# Editing a nanobody against Ribonuclease P protein component 2

The target was Ribonuclease P protein component 2 from Candidatus Bathyarchaeota archaeon.

Target sequence: MPVRGTGRRYLAISLDGGDAYSEQEVSDALYQAVRELFGYFGVSGLQPRLIEYDEETRKGIVRCSRSHTREMRAALALITEISNNDAAVRVTGASGTIKSLKANAASK

Starting nanobody, numbered sequentially along the chain: QVKLEESGGGLVQAGRSLRLSCAASEHLSSLKVAGWFRQAPGKERESVAVIIIAEDVISYADSVKGRFTISRDNAKKTLYLQMNSLKPEDTAVYYCAARSKGRIRWDSWGQGTQVTVSS

The two are predicted to dock like this:
């Protein structure tokens, strides 16, 4: 049986702004945004993770705790730089599974 | 840059309550984020309670969930921290902070107010 109540949420993201950023830079910025806003205990609660990121299209998927989805969206919305260069992150979709998230993106 | 001034700190017995106030020089609706931090002697400053204004999102440190409540009065330009069931471990200097520019760092800080919880 799958683990009941995993409590995960997947957010499709798109990066706007000047530079091309590596997956590692985006991942570090995600972690730092949560830590700066909510502290180390916030990181434990939100459990932010960059699941995938395509450097060419600037699109990716962020996983977080389902119960903290609003906090995760807010942290992403407050990112204004990555590696000291201007950046902005838009959440373009949300779903309980990656499969559903990608299916929704394909229908648009 | 918004100016912040805390008040309401003091000495209080464990199990009792205290309310901190943070007067801001501008309307809170013009801020992106506001919150309360604390720093105990010999420890790093830590987040206590954060409100993301436009998103109406509130987050608490696990150590204070169910005991502390952040709130605001926009007409009075004031942020509050209601602290119930205080413990000696809550002893710290409490700081009000704000983020007004959308940078990744908090850019406005109060001078701090001491809260001391006696057992």
């Amino acid at each position: 049986m799958p683990v009941r109540g995993t409590g995960r949420r997947y957010l499709a993201i798109s990066l706007d702004g000047g530079d091309a950023y590596s997956e590692q830079e985006v991942s570090d910025a995600l972690y730092q945004a949560v830590r700066e806003l909510f502290g180390y205990f916030g990181v434990s609660g939100l459990q932010p993770r960059l699941i995938e990121y395509d450097e060419e299209t600037r699109k990716g998927i962020v996983r977080c705790s389902r119960s903290h989805t609003r906090e995760m969206r807010a942290a992403l919305a407050l990112i204004t730089e990555i590696s000291n260069n201007d950046a902005a992150v838009r959440v373009t979709g949300a779903s309980g599974t990656i499969k559903s998230l990608k299916a929704n993106a394909a229908s648009k | 840059q918004v100016k912040l001034e805390e008040s309401g700190g003091g000495l209080v017995q464990a199990g009792r309550s205290l309310r901190l106030s943070c007067a801001a020089s501008e309307h809170l609706s013009s801020l992106k984020v506001a919150g309360w931090f604390r720093q105990a002697p010999g420890k790093e400053r830590e987040s206590v309670a954060v409100i993301i204004i436009a998103e109406d999102v509130i987050s608490y440190a696990d150590s204070v969930k169910g005991r502390f409540t952040i709130s605001r009065d926009n007409a009075k330009k004031t942020l509050y921290l209601q602290m119930n069931s205080l413990k000696p471990e809550d002893t710290a200097v409490y700081y009000c902070a704000a983020r007004s520019k959308g940078r990744i760092r908090w850019d406005s800080w109060g001078q701090g107010t001491q809260v001391t919880v006696s057992s």

All structures and binding effects described here were computed, not measured.

## 1. I52V and W106Y

The first candidate paired I52V in CDR2 with W106Y in CDR3 and was predicted to improve binding greatly. V52 kept isoleucine's contacts with target L37, A74 and L78, though not F38. W106 had hydrogen-bonded to the backbone of target E36; Y106 bonded to that of L37 and also rested against that residue.

The binder's framework joined in, with E46 meeting target F41 and S47 hydrogen-bonding to the F38 backbone. Binder V33 and R99 lost their packing against target L78. The smaller side chains may have let the nanobody seat better, though neither edit could be credited alone. This candidate became the parent sequence.

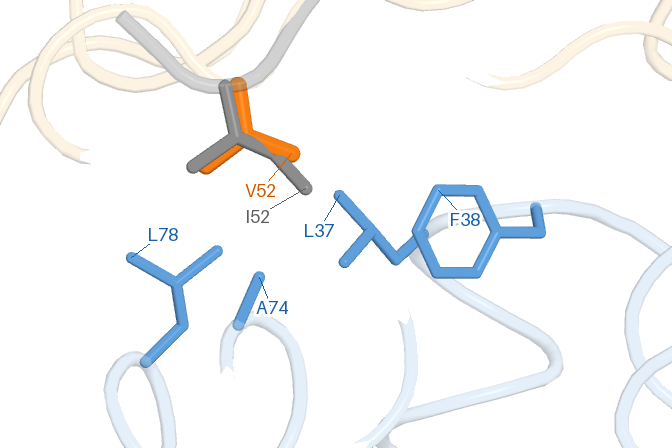
I52V beside target L37, F38, A74 and L78, with the old side chain in gray, the new in orange and target residues in blue. Throughout, dashed lines are the polar contacts of just the one model drawn; some don't hold up in repeat predictions, and the text doesn't count them.

## 2. D56G and Y106L

Combining D56G in CDR2 with Y106L was predicted to impair binding severely. G56 preserved the hydrogen bond to target R70, which used the binder's backbone. L106, however, engaged target E36 instead of L37, and binder S47 lost its bond to target F38. Leucine lacks tyrosine's ring and hydroxyl, making it the likelier culprit.

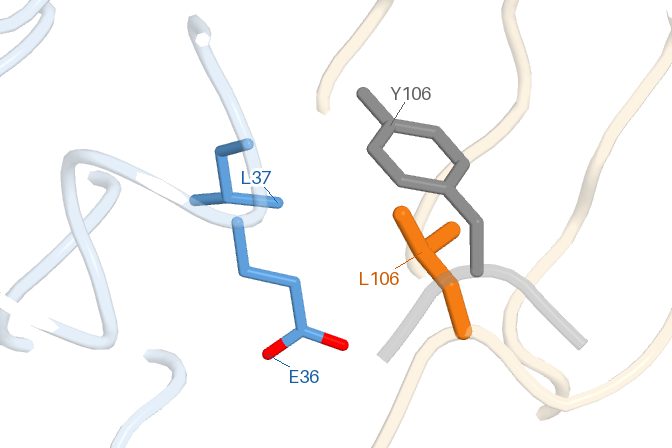
Y106L with target E36 and L37.

## 3. I58V and Y106F

I58V in CDR2, together with Y106F, brought a large predicted impairment. I58 had only grazed target E71, whereas phenylalanine removed a hydroxyl that may have supplied the bond to target L37. No reliable pose emerged to check this explanation.

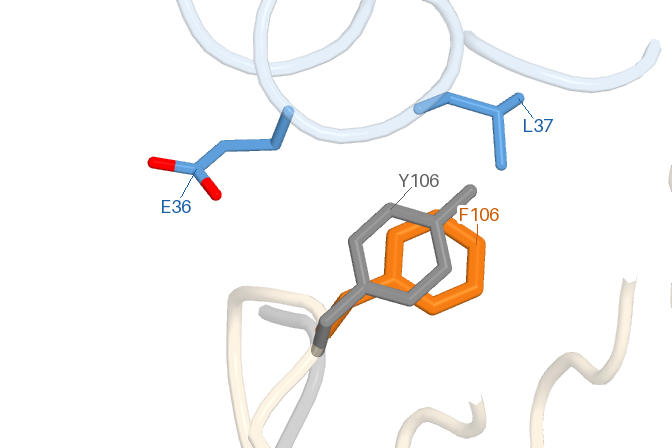
Y106F near target E36 and L37.

## 4. I58Y and S59T

The neighboring CDR2 edits I58Y and S59T were predicted to impair binding sharply. Y58 found no stable partner, while T59 touched target F38 and E71 as serine had. Binder S47 again lost its hydrogen bond, perhaps because the added bulk disturbed the fit around target F38.

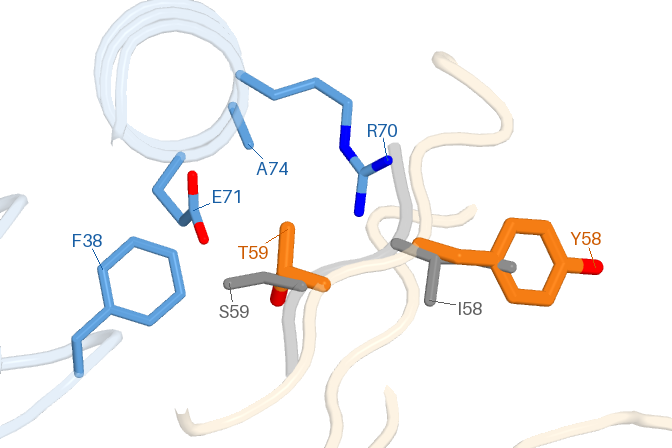
S59T and I58Y with target F38, R70, E71 and A74, the old binder overlaid on the new pose.

## 5. V52L

On its own, V52L was predicted to impair binding greatly. Leucine still reached target A74 and L78 but lost L37. Both side chains are hydrophobic, so shape probably mattered: valine branches next to the backbone, while leucine carries its bulk farther out.

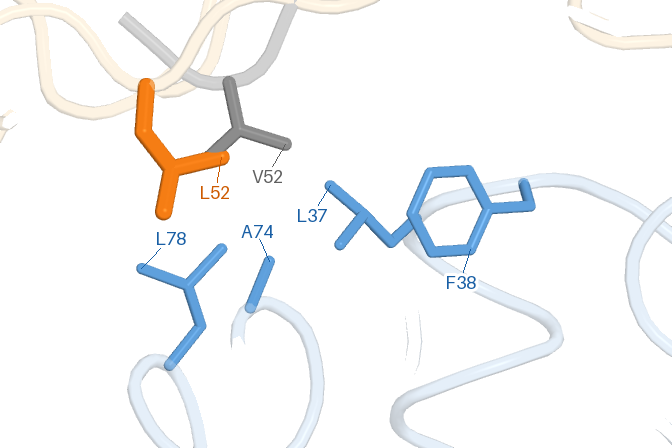
V52L among target L37, F38, A74 and L78.

## 6. K32I and R105H

K32I in CDR1 and R105H in CDR3 were together predicted to improve binding. Lysine had scarcely reached target L78, but isoleucine nestled against it, a natural hydrophobic pairing. H105 stayed against target E36, replacing arginine's salt bridge with a hydrogen bond. Either edit might have supplied the gain, and both entered the parent sequence.

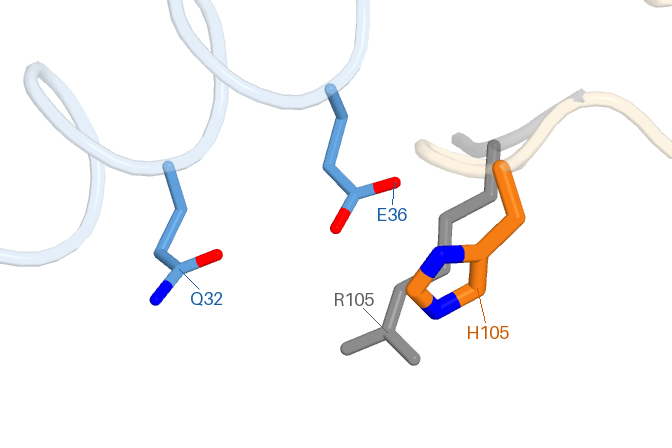
R105H with target Q32 and E36.

## 7. S59R and Y106W

A candidate carrying S59R and Y106W was predicted to impair binding, and it adopted a different pose. S59 had touched target F38 and hydrogen-bonded to E71; R59 lay against L37 instead. W106 gave up tyrosine's hold on target L37 and only brushed T80. These larger side chains may not have fitted the earlier arrangement.

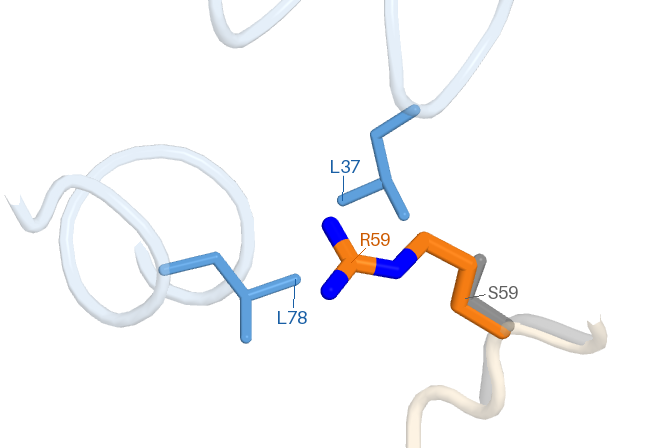
S59R with target L37 and L78, the old binder overlaid on the new pose.

## 8. R99G

The CDR3 edit R99G left predicted binding essentially unchanged. Arginine had only skimmed target E36, L37 and L78, and glycine made no lasting contact. Binder I104 gained contacts with target L37 and L78, and binder R103 formed a salt bridge with target E81, without net benefit. Arginine seemed dispensable, but the edit was not kept.

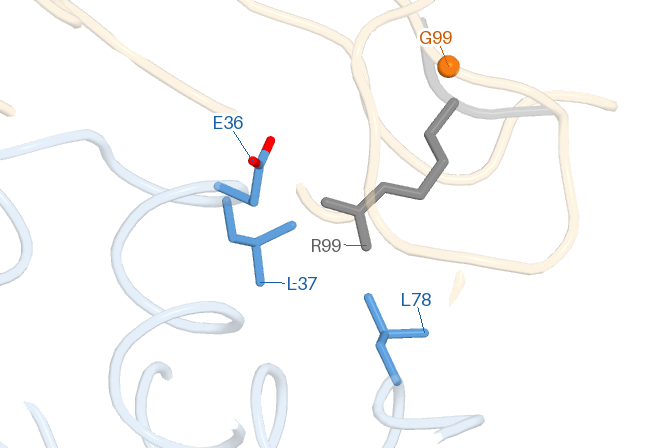
R99G near target E36, L37 and L78.

## 9. V50A

Trimming CDR2 with V50A was predicted to impair binding heavily. Alanine still touched target F38, but binder S47 lost its hydrogen bond to that residue's backbone. Valine's two methyl groups may have helped hold the aromatic ring and its backbone in position.

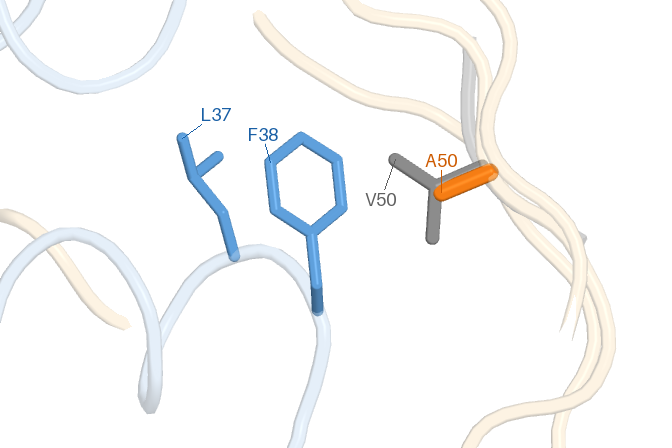
V50A with target L37 and F38.

## 10. V50I and Y106D

A steep impairment of binding was predicted for V50I with Y106D. The candidate had no dependable pose, so its contacts offered no explanation. Isoleucine might have crowded target F38, while aspartate replaced the ring beside target L37 with a negative charge, close to the acidic E36.

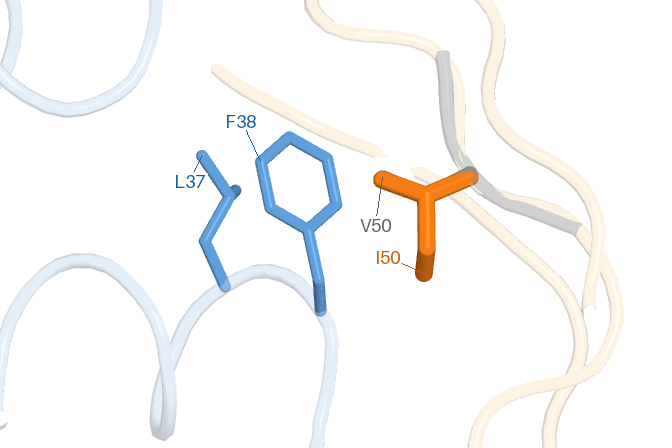
V50I with target L37 and F38, the candidate overlaid on the parent's pose.

## 11. V33A and V52Y

V33A in CDR1, made alongside V52Y, was predicted to impair binding greatly. In the parent sequence, both valines had touched target L37, and V52 also met F38, A74 and L78. The candidate could not be placed with confidence. Lost packing at binder position 33 or crowding at 52 were both plausible causes.

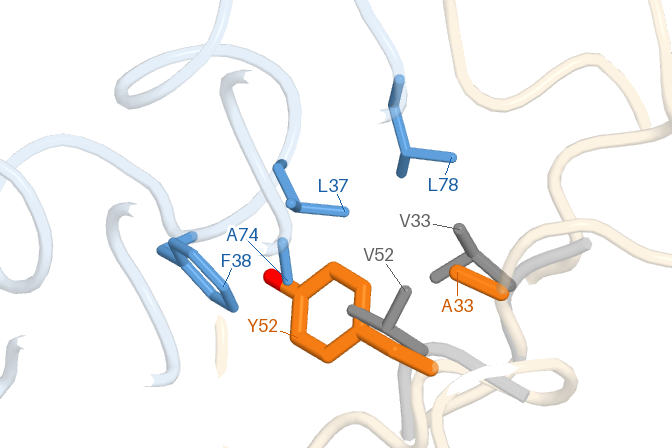
V52Y and V33A with target L37, F38, A74 and L78, the candidate overlaid on the parent's pose.

## 12. V33S and Y106E

With V33S and Y106E, binding was predicted to be severely impaired. Both positions lost target L37: serine only grazed L78, and glutamate had no consistent partner. The pose shifted, and new contacts with target R70, R73 and A77 came at the expense of the framework's hold on F38 and F41. Polar replacements probably suited this hydrophobic surface poorly.

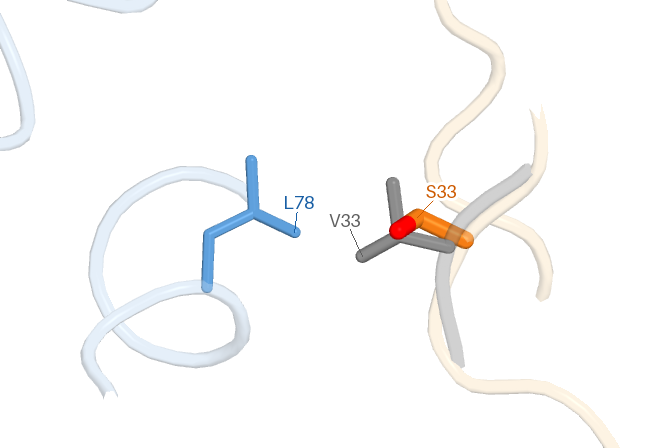
V33S near target L78, the old binder overlaid on the new pose.

## 13. R99M

The single edit R99M was predicted to improve binding. Methionine settled against target L37, which arginine had only skimmed, and binder I104 gained contacts with target L37, L78 and I79. Glycine had allowed two of those I104 contacts without benefit, suggesting that methionine's own nonpolar packing, or the added reach to I79, mattered. R99M joined the parent sequence.

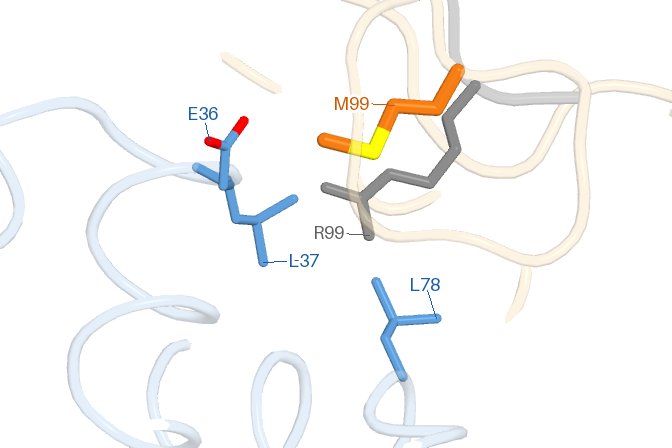
R99M with target E36, L37 and L78.

## 14. I32L and D56G

Together, I32L and D56G made no appreciable difference to predicted binding and were not retained. L32 lost steady contact with target L78, so that contact appeared nonessential. G56 again kept its backbone bond to target R70. This tolerance supported the suspicion that Y106L had caused the loss in candidate 2.

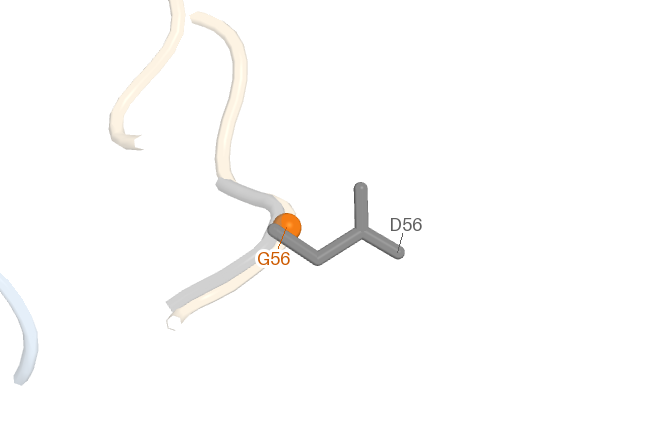
D56G, with no target residue near enough to be drawn.

## 15. V52P and I104V

Pairing V52P with the CDR3 edit I104V was predicted to impair binding strongly. P52 kept target L37 and A74 but lost F38 and L78. V104 kept target A33, E36 and L78 but lost L37 and I79. Both edits thinned the hydrophobic packing, and proline may also have strained CDR2.

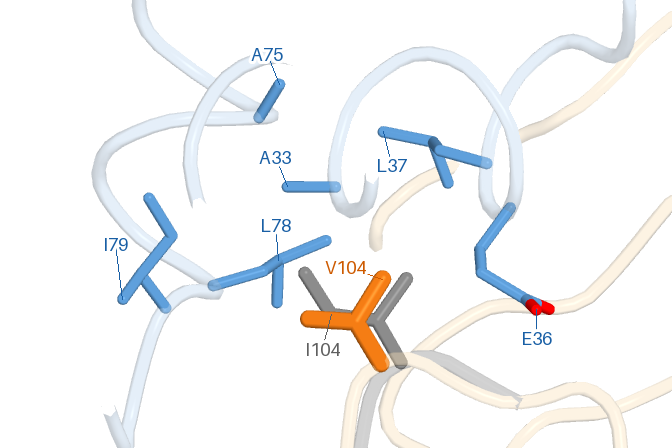
I104V among target A33, E36, L37, A75, L78 and I79.

## 16. V50Y and G102N

V50Y and the CDR3 edit G102N were jointly predicted to impair binding greatly. No trustworthy pose remained, leaving the cause uncertain. Tyrosine may have been too large beside target F38, or asparagine may have disfavored the conformation that let G102's backbone hydrogen-bond to target T80.

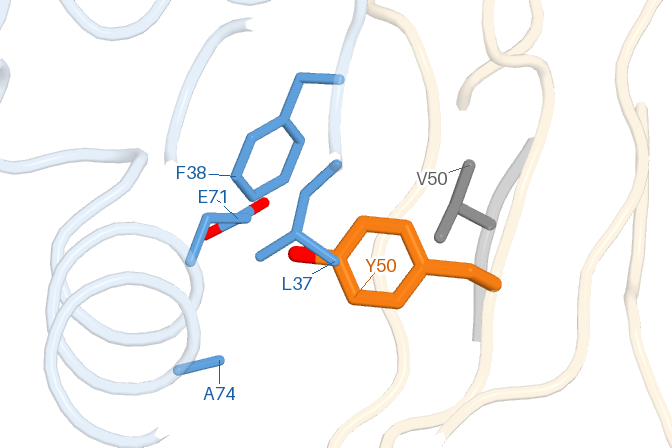
V50Y with target L37, F38, E71 and A74.

## 17. S59T and Y106H

For S59T with Y106H, the prediction was a major impairment of binding. The edits altered the hydrogen-bond partners of target E71 and L37. Threonine adds a methyl group and histidine has a shorter reach than tyrosine, but without a credible pose neither could be singled out.

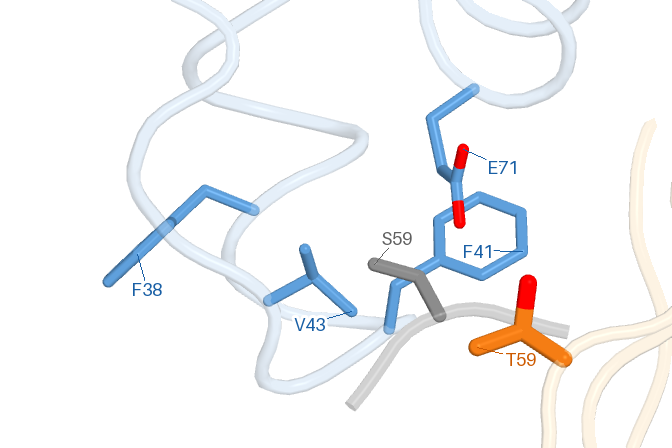
S59T near target F38, F41, V43 and E71.

## The resulting nanobody

The best design was candidate 13, carrying K32I, I52V, R99M, R105H and W106Y. It was predicted to improve binding greatly over the starting nanobody, and its modelled interface was moderately confident.

Final sequence: QVKLEESGGGLVQAGRSLRLSCAASEHLSSLIVAGWFRQAPGKERESVAVIVIAEDVISYADSVKGRFTISRDNAKKTLYLQMNSLKPEDTAVYYCAAMSKGRIHYDSWGQGTQVTVSS

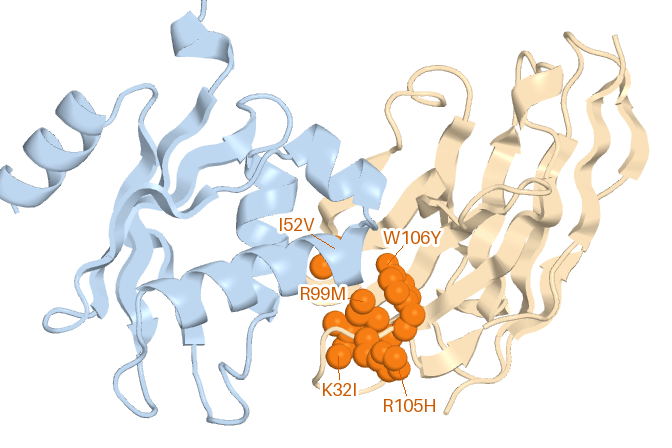
The final complex, with the target in pale blue, the binder in pale orange and side chains that differ from the start as orange spheres.

## What this target wants from a binder

The predictions favored closely fitted nonpolar side chains against the target's helical residues L37, F38, A74 and L78. Single edits gave the clearest evidence: on the binder, valine beat alanine at 50 and leucine at 52, and methionine beat arginine at 99. Binder V33 and I104 completed the packing around target L37.

Hydrogen bonds bordered this patch, linking binder Y106 and S47 to the backbones of target L37 and F38, binder S59 to target E71, and the backbones of binder D56 and G102 to target R70 and T80. Every candidate that replaced Y106 or S59 fared worse, although each carried a second edit. Binder positions 32 and 56 appeared more forgiving.

Overall, the predictions favored keeping tyrosine at 106, a small serine at 59 and the framework against target F38 and F41, while avoiding size changes at valines 50 and 52 and charged replacements facing target L37.